Antibody substitutions against a ribonuclease P protein

The target is the protein component of ribonuclease P from Bacillota, part of the enzyme that trims precursor tRNAs. The site is a helix near its C-terminus, the tail beyond it and a neighbouring loop.

Target sequence: MKKEYRIKKNEDFQTIIKDKKSVANRKFVIYYKVNDCHLKVGISVSKKLGNAVVRNKTKRQVRMMVHDVFDKTQKMDFIVIVRNKFLESSYKDNIEDLKYLYDKINKRMEK

Starting antibody Fv: VH: QVQLVQSGAEVKKPGASVKVSCKASGYTFTYYFMHWVRQAPGQGLEWMGRIDPDDSDTKYAPRLQDRVTMTRDTSTSTVYMELSSLRSEDTAVYYCARLVWSGTDYWGQGTTVTVSS VL: DVVMTQSPLSLPVTLGQPASISCKSSQILEARGGVTRLNWFQQRPGQSPRRLIYWASNRASGVPDRFSGSGSGTDFTLKISRVEAEDVGVYYCMQTVQSPYTFGQGTRLEIK

Here is the predicted structure of the unmutated complex.
């Protein structure tokens, strides 16, 4: 995932989270906000989920999933927060739950 | 694997009602809208409406809203479409479909409803 | 209602040659969040429809890469780079920007 599609700064994470628009399931919490640009995604993995090796592997997997699921031309910011059930589940099951939450956001955007 | 299985063909007289069922399996039933789309013989597709199986929220095409009712039963993972005051122009194949906003869709096999006097 | 107009309505094509189908909408199909909510469906003879393209240009899973969608605003195109025998059927565009969701009239693709 190219750096132009990444949210890196903590202040940018907090701005999106303070807007309080989110969806969640057992695997993820996703905050979202409309922007004027293109897709921007931040990924958060809590230190409670594991050591640096586990967290970095998790971030890489989630970046791969986001690359496959989210449309790069969409004018939205997303913060994807990984929850503990993610680590207990297969890649296939996790990407399906990511697709579900993305669809739920897009249903809300229709209205 | 996602599967949508519809009830069998129906023959009805004008003025009657029909209730078509659509049983879902292979996914979490309450996650996605279920849509109904019909196709008259030799004609194109017409969206009839959708139901959210989570809370039974419905939205119907305005042309049909006075005659169509969509319901669901979460214990059997089944959606129903009822169309009342049938007319000959309601003769069509009726499809249920899980249409997500982005990604892969799934359709039932279709239910033929014939309205004849 | 958003009116979706397809052309041509009948499209005879020589096997192995490209095909192109136009869909025009009566309103801009860009939804909030900047996505174009335009879909393409294929209905083979005797079968239920299936989605080929969502959001104007994204191929649904399992759809061959000879299918592509393009366009924005009100003008959209479905292209098949090399038509195969199994591509025979009717193709529909559909908008999901606002209720009621509406389909184009369909384009019947046949091998000549």
């Amino acid at each position: 995932m190219k750096k132009e599609y990444r949210i890196k700064k903590n202040e940018d994470f907090q701005t999106i989270i303070k807007d309080k628009k989110s969806v969640a399931n057992r695997k993820f919490v996703i905050y979202y906000k409309v922007n004027d640009c293109h897709l921007k995604v931040g990924i958060s993995v809590s230190k409670k989920l594991g050591n640096a090796v586990v967290r970095n592997k998790t971030k890489r997997q989630v970046r791969m999933m986001v690359h496959d699921v989210f449309d790069k031309t969409q004018k939205m910011d997303f913060i994807v927060i990984v929850r503990n059930k993610f680590l207990e589940s297969s890649y296939k099951d996790n990407i399906e739950d990511l697709k579900y939450l993305y669809d739920k956001i897009n249903k809300r955007m229709e209205k | 694997q996602v599967q949508l299985v519809q009830s069998g063909a129906e023959v009805k007289k004008p003025g009657a009602s029909v209730k078509v069922s659509c049983k879902a399996s292979g996914y979490t039933f309450t996650y996605y809208f279920m849509h109904w789309v019909r196709q008259a013989p030799g004609q194109g597709l017409e969206w009839m409406g959708r139901i959210d199986p989570d809370d039974s929220d419905t939205k119907y095409a305005p042309r049909l809203q006075d005659r169509v009712t969509m319901t669901r039963d979460t214990s059997t993972s089944t959606v129903y479409m009822e169309l009342s005051s049938l007319r000959s122009e309601d003769t069509a194949v009726y499809y249920c479909a899980r249409l997500v906003w982005s990604g892969t869709d799934y359709w039932g096999q279709g239910t033929t409803v014939t309205v004849s006097s | 209602d958003v009116v979706m107009t397809q052309s041509p309505l009948s499209l005879p094509v020589t096997l192995g040659q490209p095909a192109s189908i136009s869909c025009k909408s009566s309103q801009i199909l860009e939804a909030r969040g900047g996505v174009t909510r335009l879909n393409w469906f294929q209905q083979r003879p005797g079968q239920s429809p299936r989605r080929l393209i969502y959001w104007a240009s994204n191929r649904a899973s399992g759809v061959p890469d000879r299918f592509s969608g393009s366009g924005s605003g009100t003008d959209f195109t479905l292209k098949i780079s090399r038509v195969e025998a199994e591509d025979v059927g009717v193709y529909y565009c559909m908008q999901t920007v606002q209720s009621p969701y509406t389909f184009g009239q369909g384009t019947r693709l046949e091998i000549k």

Every structure and every effect on binding here is computed, and none is measured. Antibody residues carry H: for the heavy chain or L: for the light, numbered sequentially along each chain; unprefixed residues are the target's. Each candidate is compared with the baseline, the best design so far.

Candidate 1. Q: H:valine 100 to alanine changes a CDR-H3 residue resting against Asp103 in the target's helix. Is it an improvement on the starting baseline? A: No, it is a predicted step backward. Alanine only grazes Asp103, probably because it is too short to fill the space valine occupies.

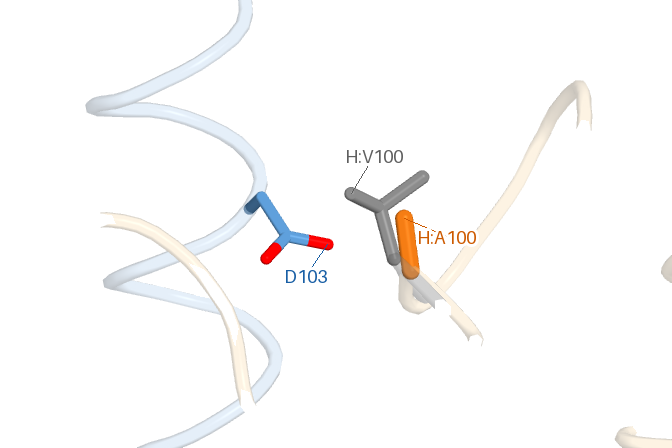
H:valine 100 to alanine beside Asp103, with the old side chain gray, the new one orange and the target blue. Only one of the repeated predictions is pictured each time, with dashes for its possible hydrogen bonds; the discussion ignores those that don't recur across predictions.

Candidate 2. Q: L:threonine 96 to serine alters a CDR-L3 residue that just brushes Glu110. Would it outcompete the baseline? A: Plausibly not; they are modelled as evenly matched, and threonine stays. Serine brushes Glu110 too, suggesting that threonine's methyl group matters little, although H:Val100 loses its packing against Asp103.

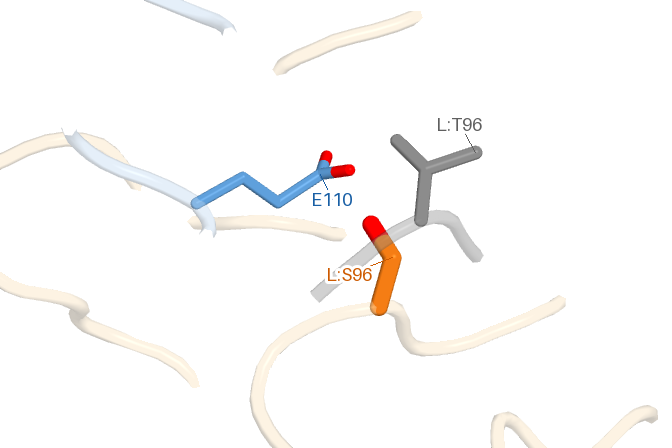
L:threonine 96 to serine beside the target's Glu110.

Candidate 3. Q: In CDR-L1, L:Gly33 forms a backbone-to-backbone hydrogen bond with Lys75. What does L:glycine 33 to asparagine do to the interaction? A: It is predicted to tighten it, and becomes the baseline. Asparagine keeps the bond and nestles against Met76 and Met109, probably filling space glycine leaves empty. Elsewhere, H:Tyr31 trades its bond to Lys107 for bonding and packing with Asp97, L:Glu30 gains a backbone hydrogen bond to Lys111, and L:Trp55 leaves Tyr102.

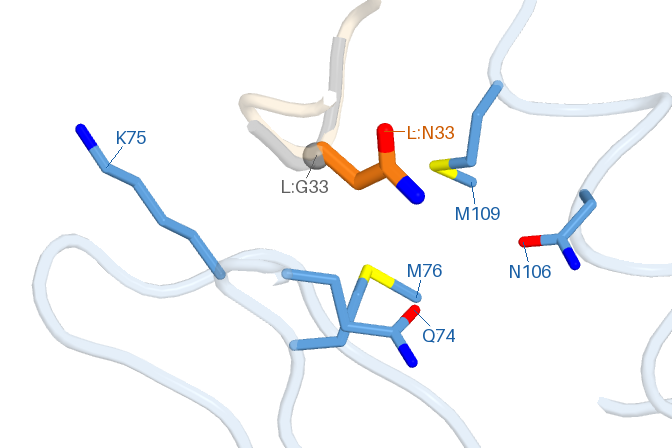
L:glycine 33 to asparagine among the target's Lys75, Met76 and Met109.

Candidate 4. Q: L:Asn33 bonds to Lys75 and lies against both methionines. Does L:asparagine 33 to isoleucine enhance binding? A: No, it sharply reduces predicted binding, and asparagine stays. No reliable pose emerges, so there are no contacts to inspect. A branched, nonpolar side chain may fit this spot poorly despite its greasy neighbours.

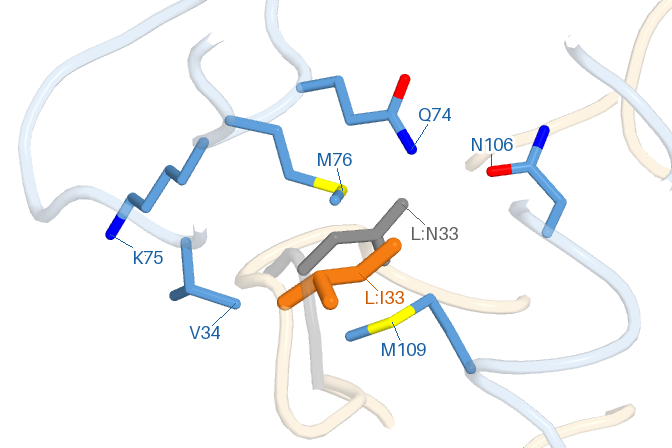
L:asparagine 33 to isoleucine with the target's Lys75, Met76 and Met109.

Candidate 5. Q: H:phenylalanine 33 to tryptophan changes a CDR-H1 ring lying against Lys107. It comes with L:arginine 32 to lysine, at a CDR-L1 residue that packs against Met109 and bonds to its backbone. Briefly, what happens to binding? A: The prediction improves, and both substitutions join the baseline. Both new residues keep the old contacts, while L:Glu30 loses its bond to Lys111. The broader ring may cover Lys107 better, but neither substitution can be credited alone.

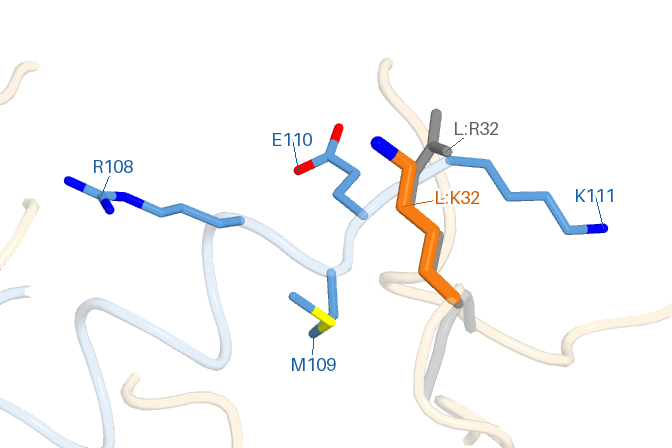
L:arginine 32 to lysine beside the target's Arg108, Met109, Glu110 and Lys111.

Candidate 6. Q: In CDR-L2, L:Asn58 now scarcely reaches Asp71. Is L:asparagine 58 to lysine an improvement over the baseline? A: No, it is computed to be a step backward and is dropped. Yet lysine forms a salt bridge with Asp71, and L:Glu30 regains its bond to Lys111. The contacts do not explain the result.

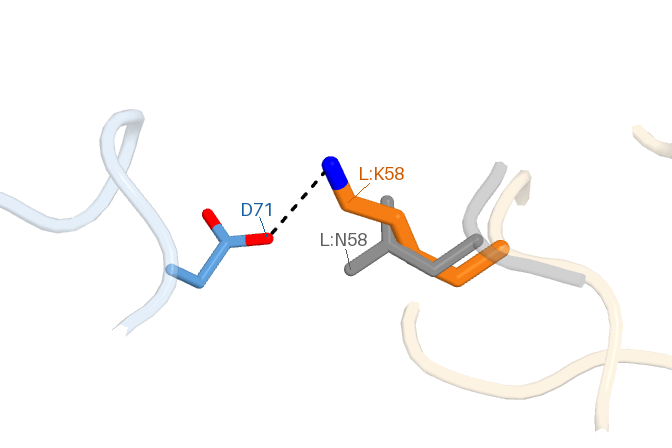
L:asparagine 58 to lysine beside the target's Asp71.

Candidate 7. Q: L:tryptophan 55 to glutamine replaces a CDR-L2 ring covering Asp71 and Asn106, while L:serine 99 to histidine changes a CDR-L3 residue with a backbone hydrogen bond to Glu110. Would this pair outcompete the baseline? A: No, it is expected to lose, and neither is kept. Glutamine only skims Asp71, as histidine does Glu110. L:Asn33 gains a hydrogen bond to Gln74, but H:Tyr32 comes away from Asp103. Thinner contact at either substituted position could be responsible.

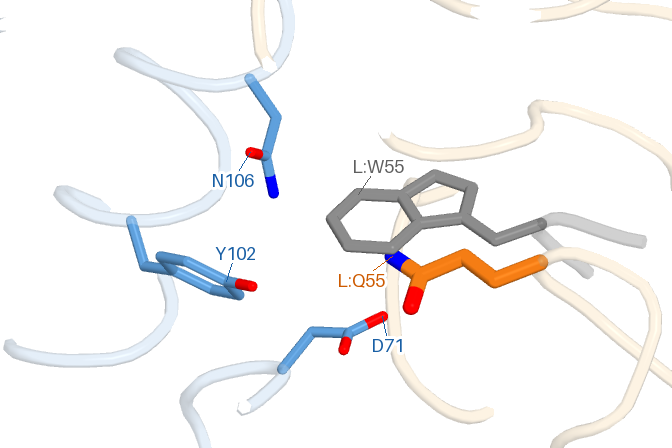
L:tryptophan 55 to glutamine with the target's Asp71, Tyr102 and Asn106.

Candidate 8. Q: Consider L:asparagine 33 to serine, at the residue contacting Lys75, Met76 and Met109. What does it do to the interaction? A: It loosens the modelled interaction greatly, so asparagine remains. Serine preserves the backbone bond but packs against neither methionine, suggesting that side-chain reach matters. Other contacts shift too: H:Tyr31 bonds to Lys107 instead of Asp97, H:Tyr32 loses Asp103, and L:Ile28 loses its bond to Lys111.

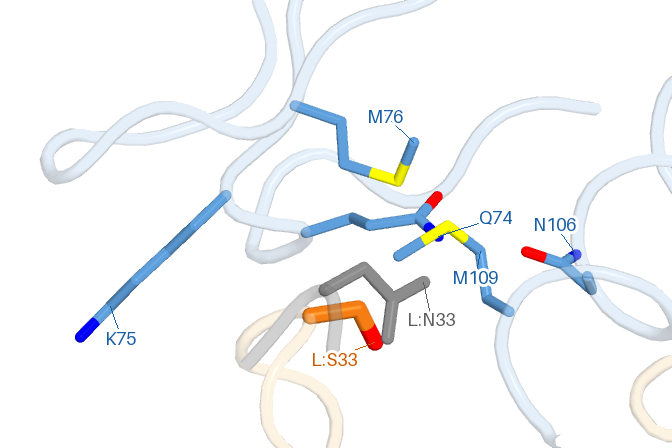
L:asparagine 33 to serine near the target's Lys75, Met76 and Met109.

Candidate 9. Q: L:asparagine 33 to proline changes the partner of Lys75 and both methionines, and L:serine 99 to arginine changes a residue bonded to Glu110. Do they enhance binding? A: No, predicted binding falls steeply, and both are discarded. The complex has no dependable pose. Proline lacks a backbone NH and could distort the loop facing Lys75, though arginine may also contribute.

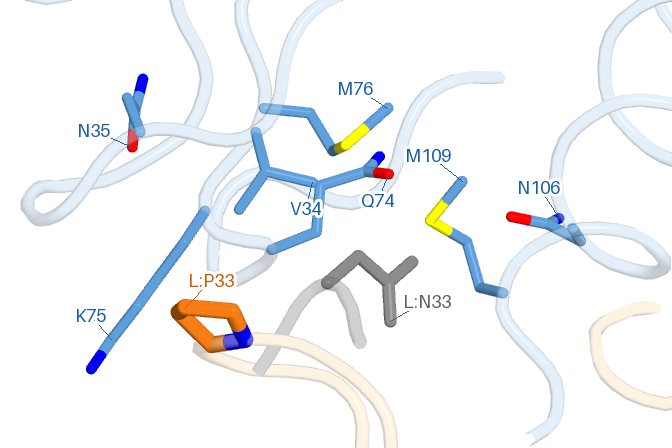
L:asparagine 33 to proline, laid onto the baseline's pose, near the target's Lys75, Met76 and Met109.

Candidate 10. Q: L:asparagine 33 to leucine puts a similarly sized nonpolar side chain at the contact with Lys75, Met76 and Met109. In brief, its effect on binding? A: It severely impairs predicted binding, and the baseline stands. The antibody cannot be placed with confidence. Size alone seems insufficient; asparagine's polarity, or its ease in adopting glycine-like turns, may matter too.

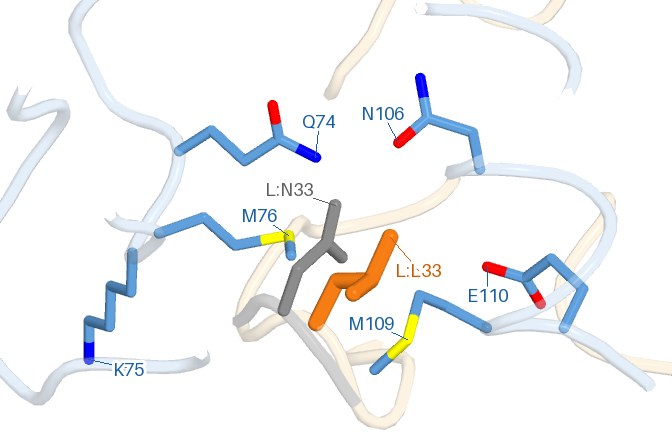
L:asparagine 33 to leucine among the target's Lys75, Met76 and Met109.

Candidate 11. Q: In CDR-L1, L:Ile28 makes a backbone hydrogen bond to Lys111. Is L:isoleucine 28 to leucine an improvement? A: No, it is predicted to be on par, and isoleucine stays. The bond survives, presumably because it depends little on how the side chain branches.

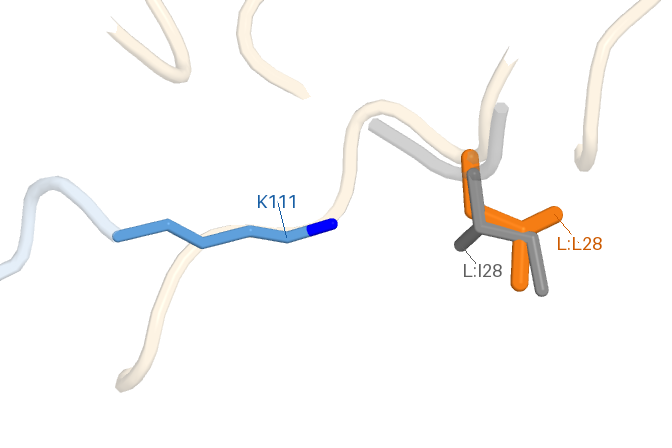
L:isoleucine 28 to leucine beside the target's Lys111.

Candidate 12. Q: L:Arg37, in CDR-L1, hydrogen-bonds to the backbone of Asn106 and leans on Met109. Would L:arginine 37 to lysine outcompete the baseline? A: No, it is expected to lose and is set aside. Lysine bonds to the backbones of both residues but no longer packs against Met109. L:Lys32 and L:Ser99 also lose their bonds to Met109 and Glu110, respectively. Keeping the charge apparently cannot replace arginine's broad, flat end.

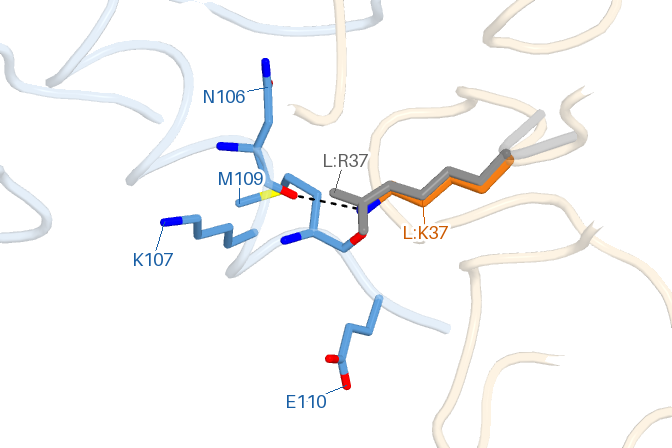
L:arginine 37 to lysine with the target's Asn106, Met109 and Glu110.

Candidate 13. Q: H:tryptophan 33 to arginine replaces the ring on Lys107, and L:tryptophan 55 to leucine replaces the one on Asp71 and Asn106. What do they do to the interaction? A: Nothing notable; the predicted interaction holds, and the baseline keeps both tryptophans. Arginine packs against Lys107 despite their like charges and forms a salt bridge with Glu110, while leucine retains only Asp71. Among other shifts, salt bridges join H:Asp52 to Lys107 and L:Arg37 to Glu110, and L:Ser99 loses its bond. Gains and losses may cancel.

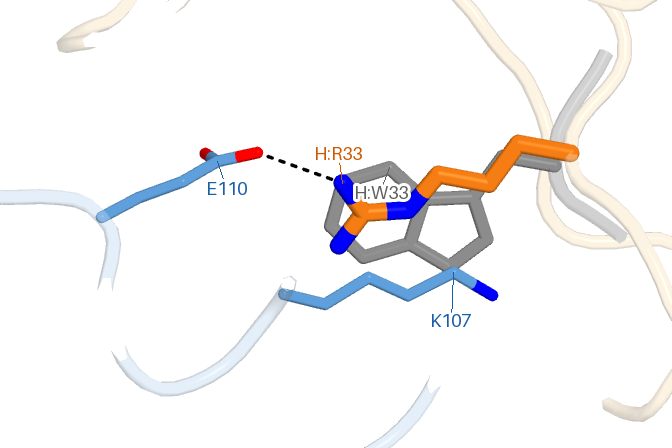
H:tryptophan 33 to arginine beside the target's Lys107 and Glu110.

Candidate 14. Q: L:alanine 31 to serine and L:glycine 34 to leucine change CDR-L1 residues in glancing contact with Met109 and Lys75, respectively. Does the pair enhance binding? A: No, it greatly reduces computed binding, and neither is kept. No trustworthy pose is found. The loop may need glycine's flexibility or small size, but the two effects cannot be separated.

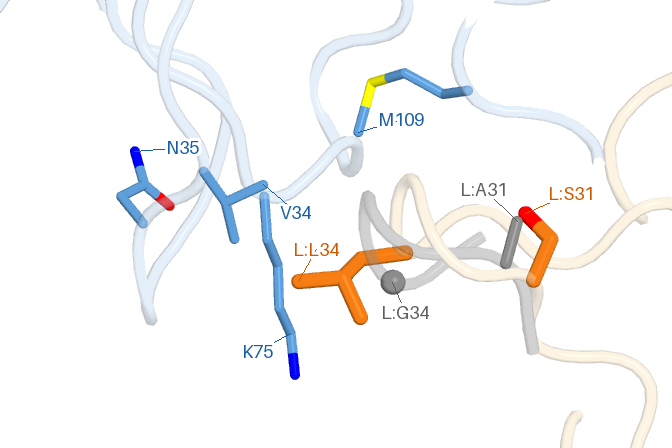
L:glycine 34 to leucine and L:alanine 31 to serine with the target's Val34, Asn35, Lys75 and Met109.

Candidate 15. Q: L:arginine 37 to phenylalanine replaces the residue that bonds to Asn106 and rests on Met109. Briefly, what becomes of binding? A: It is predicted to improve, giving a new baseline. Phenylalanine gives up the hydrogen bond but stays against Met109. Taken with the lysine result, this suggests that a flat surface against methionine matters more here than charge.

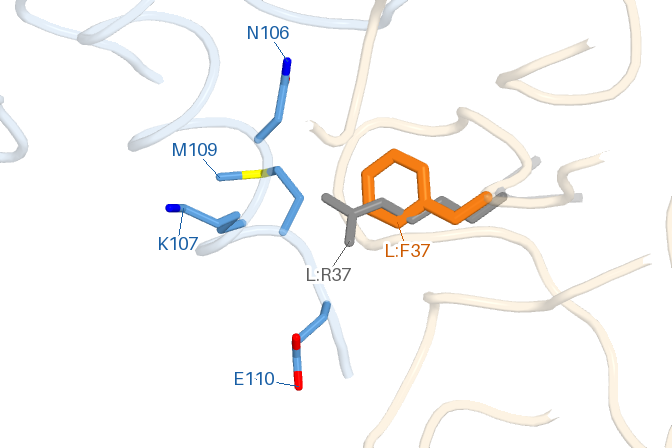
L:arginine 37 to phenylalanine with the target's Asn106, Met109 and Glu110.

Candidate 15 is the best overall, with far better predicted binding than the start and a confidently modelled interface. It carries four new residues: H:Trp33, L:Lys32, L:Asn33 and L:Phe37.

Final sequence: VH: QVQLVQSGAEVKKPGASVKVSCKASGYTFTYYWMHWVRQAPGQGLEWMGRIDPDDSDTKYAPRLQDRVTMTRDTSTSTVYMELSSLRSEDTAVYYCARLVWSGTDYWGQGTTVTVSS VL: DVVMTQSPLSLPVTLGQPASISCKSSQILEAKNGVTFLNWFQQRPGQSPRRLIYWASNRASGVPDRFSGSGSGTDFTLKISRVEAEDVGVYYCMQTVQSPYTFGQGTRLEIK

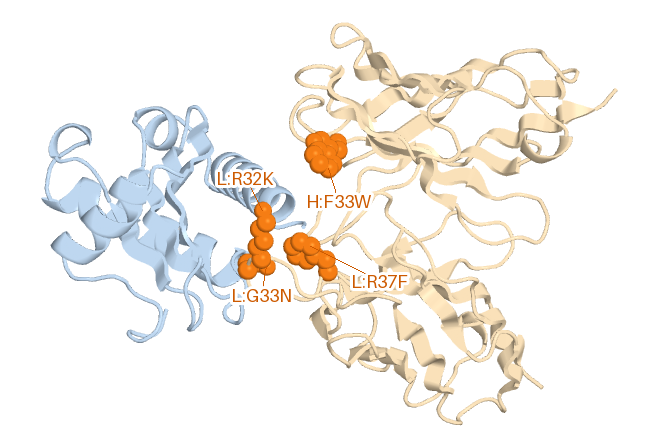
The whole final complex, with the target pale blue, the antibody pale orange and side chains that differ from the start as orange spheres.

What, then, does this target want? Along its helix, the predictions favor aromatic and nonpolar cover: H:Tyr31 on Asp97 and Tyr100, H:Tyr32 and H:Val100 on Asp103, and H:Trp33 and H:Trp101 on Lys107. L:Trp55 and L:Asn58 meet Asp71, while L:Tyr101 and L:Val97 hold Glu110 and Lys111. Several of these positions are never varied, and H:Trp33 and L:Trp55 can give way together to arginine and leucine at little predicted cost.

The clearest preferences lie in CDR-L1, around Met109. The predictions favor L:Asn33, which combines a backbone bond to Lys75 with packing against both methionines, and the aromatic face of L:Phe37. They argue against serine, isoleucine or leucine in place of L:Asn33, against shortening H:Val100, and against lysine at L:37 or L:58, even when it adds a polar contact. Proline at L:33, leucine at L:34 and glutamine at L:55 also look risky, though each is seen only alongside another substitution.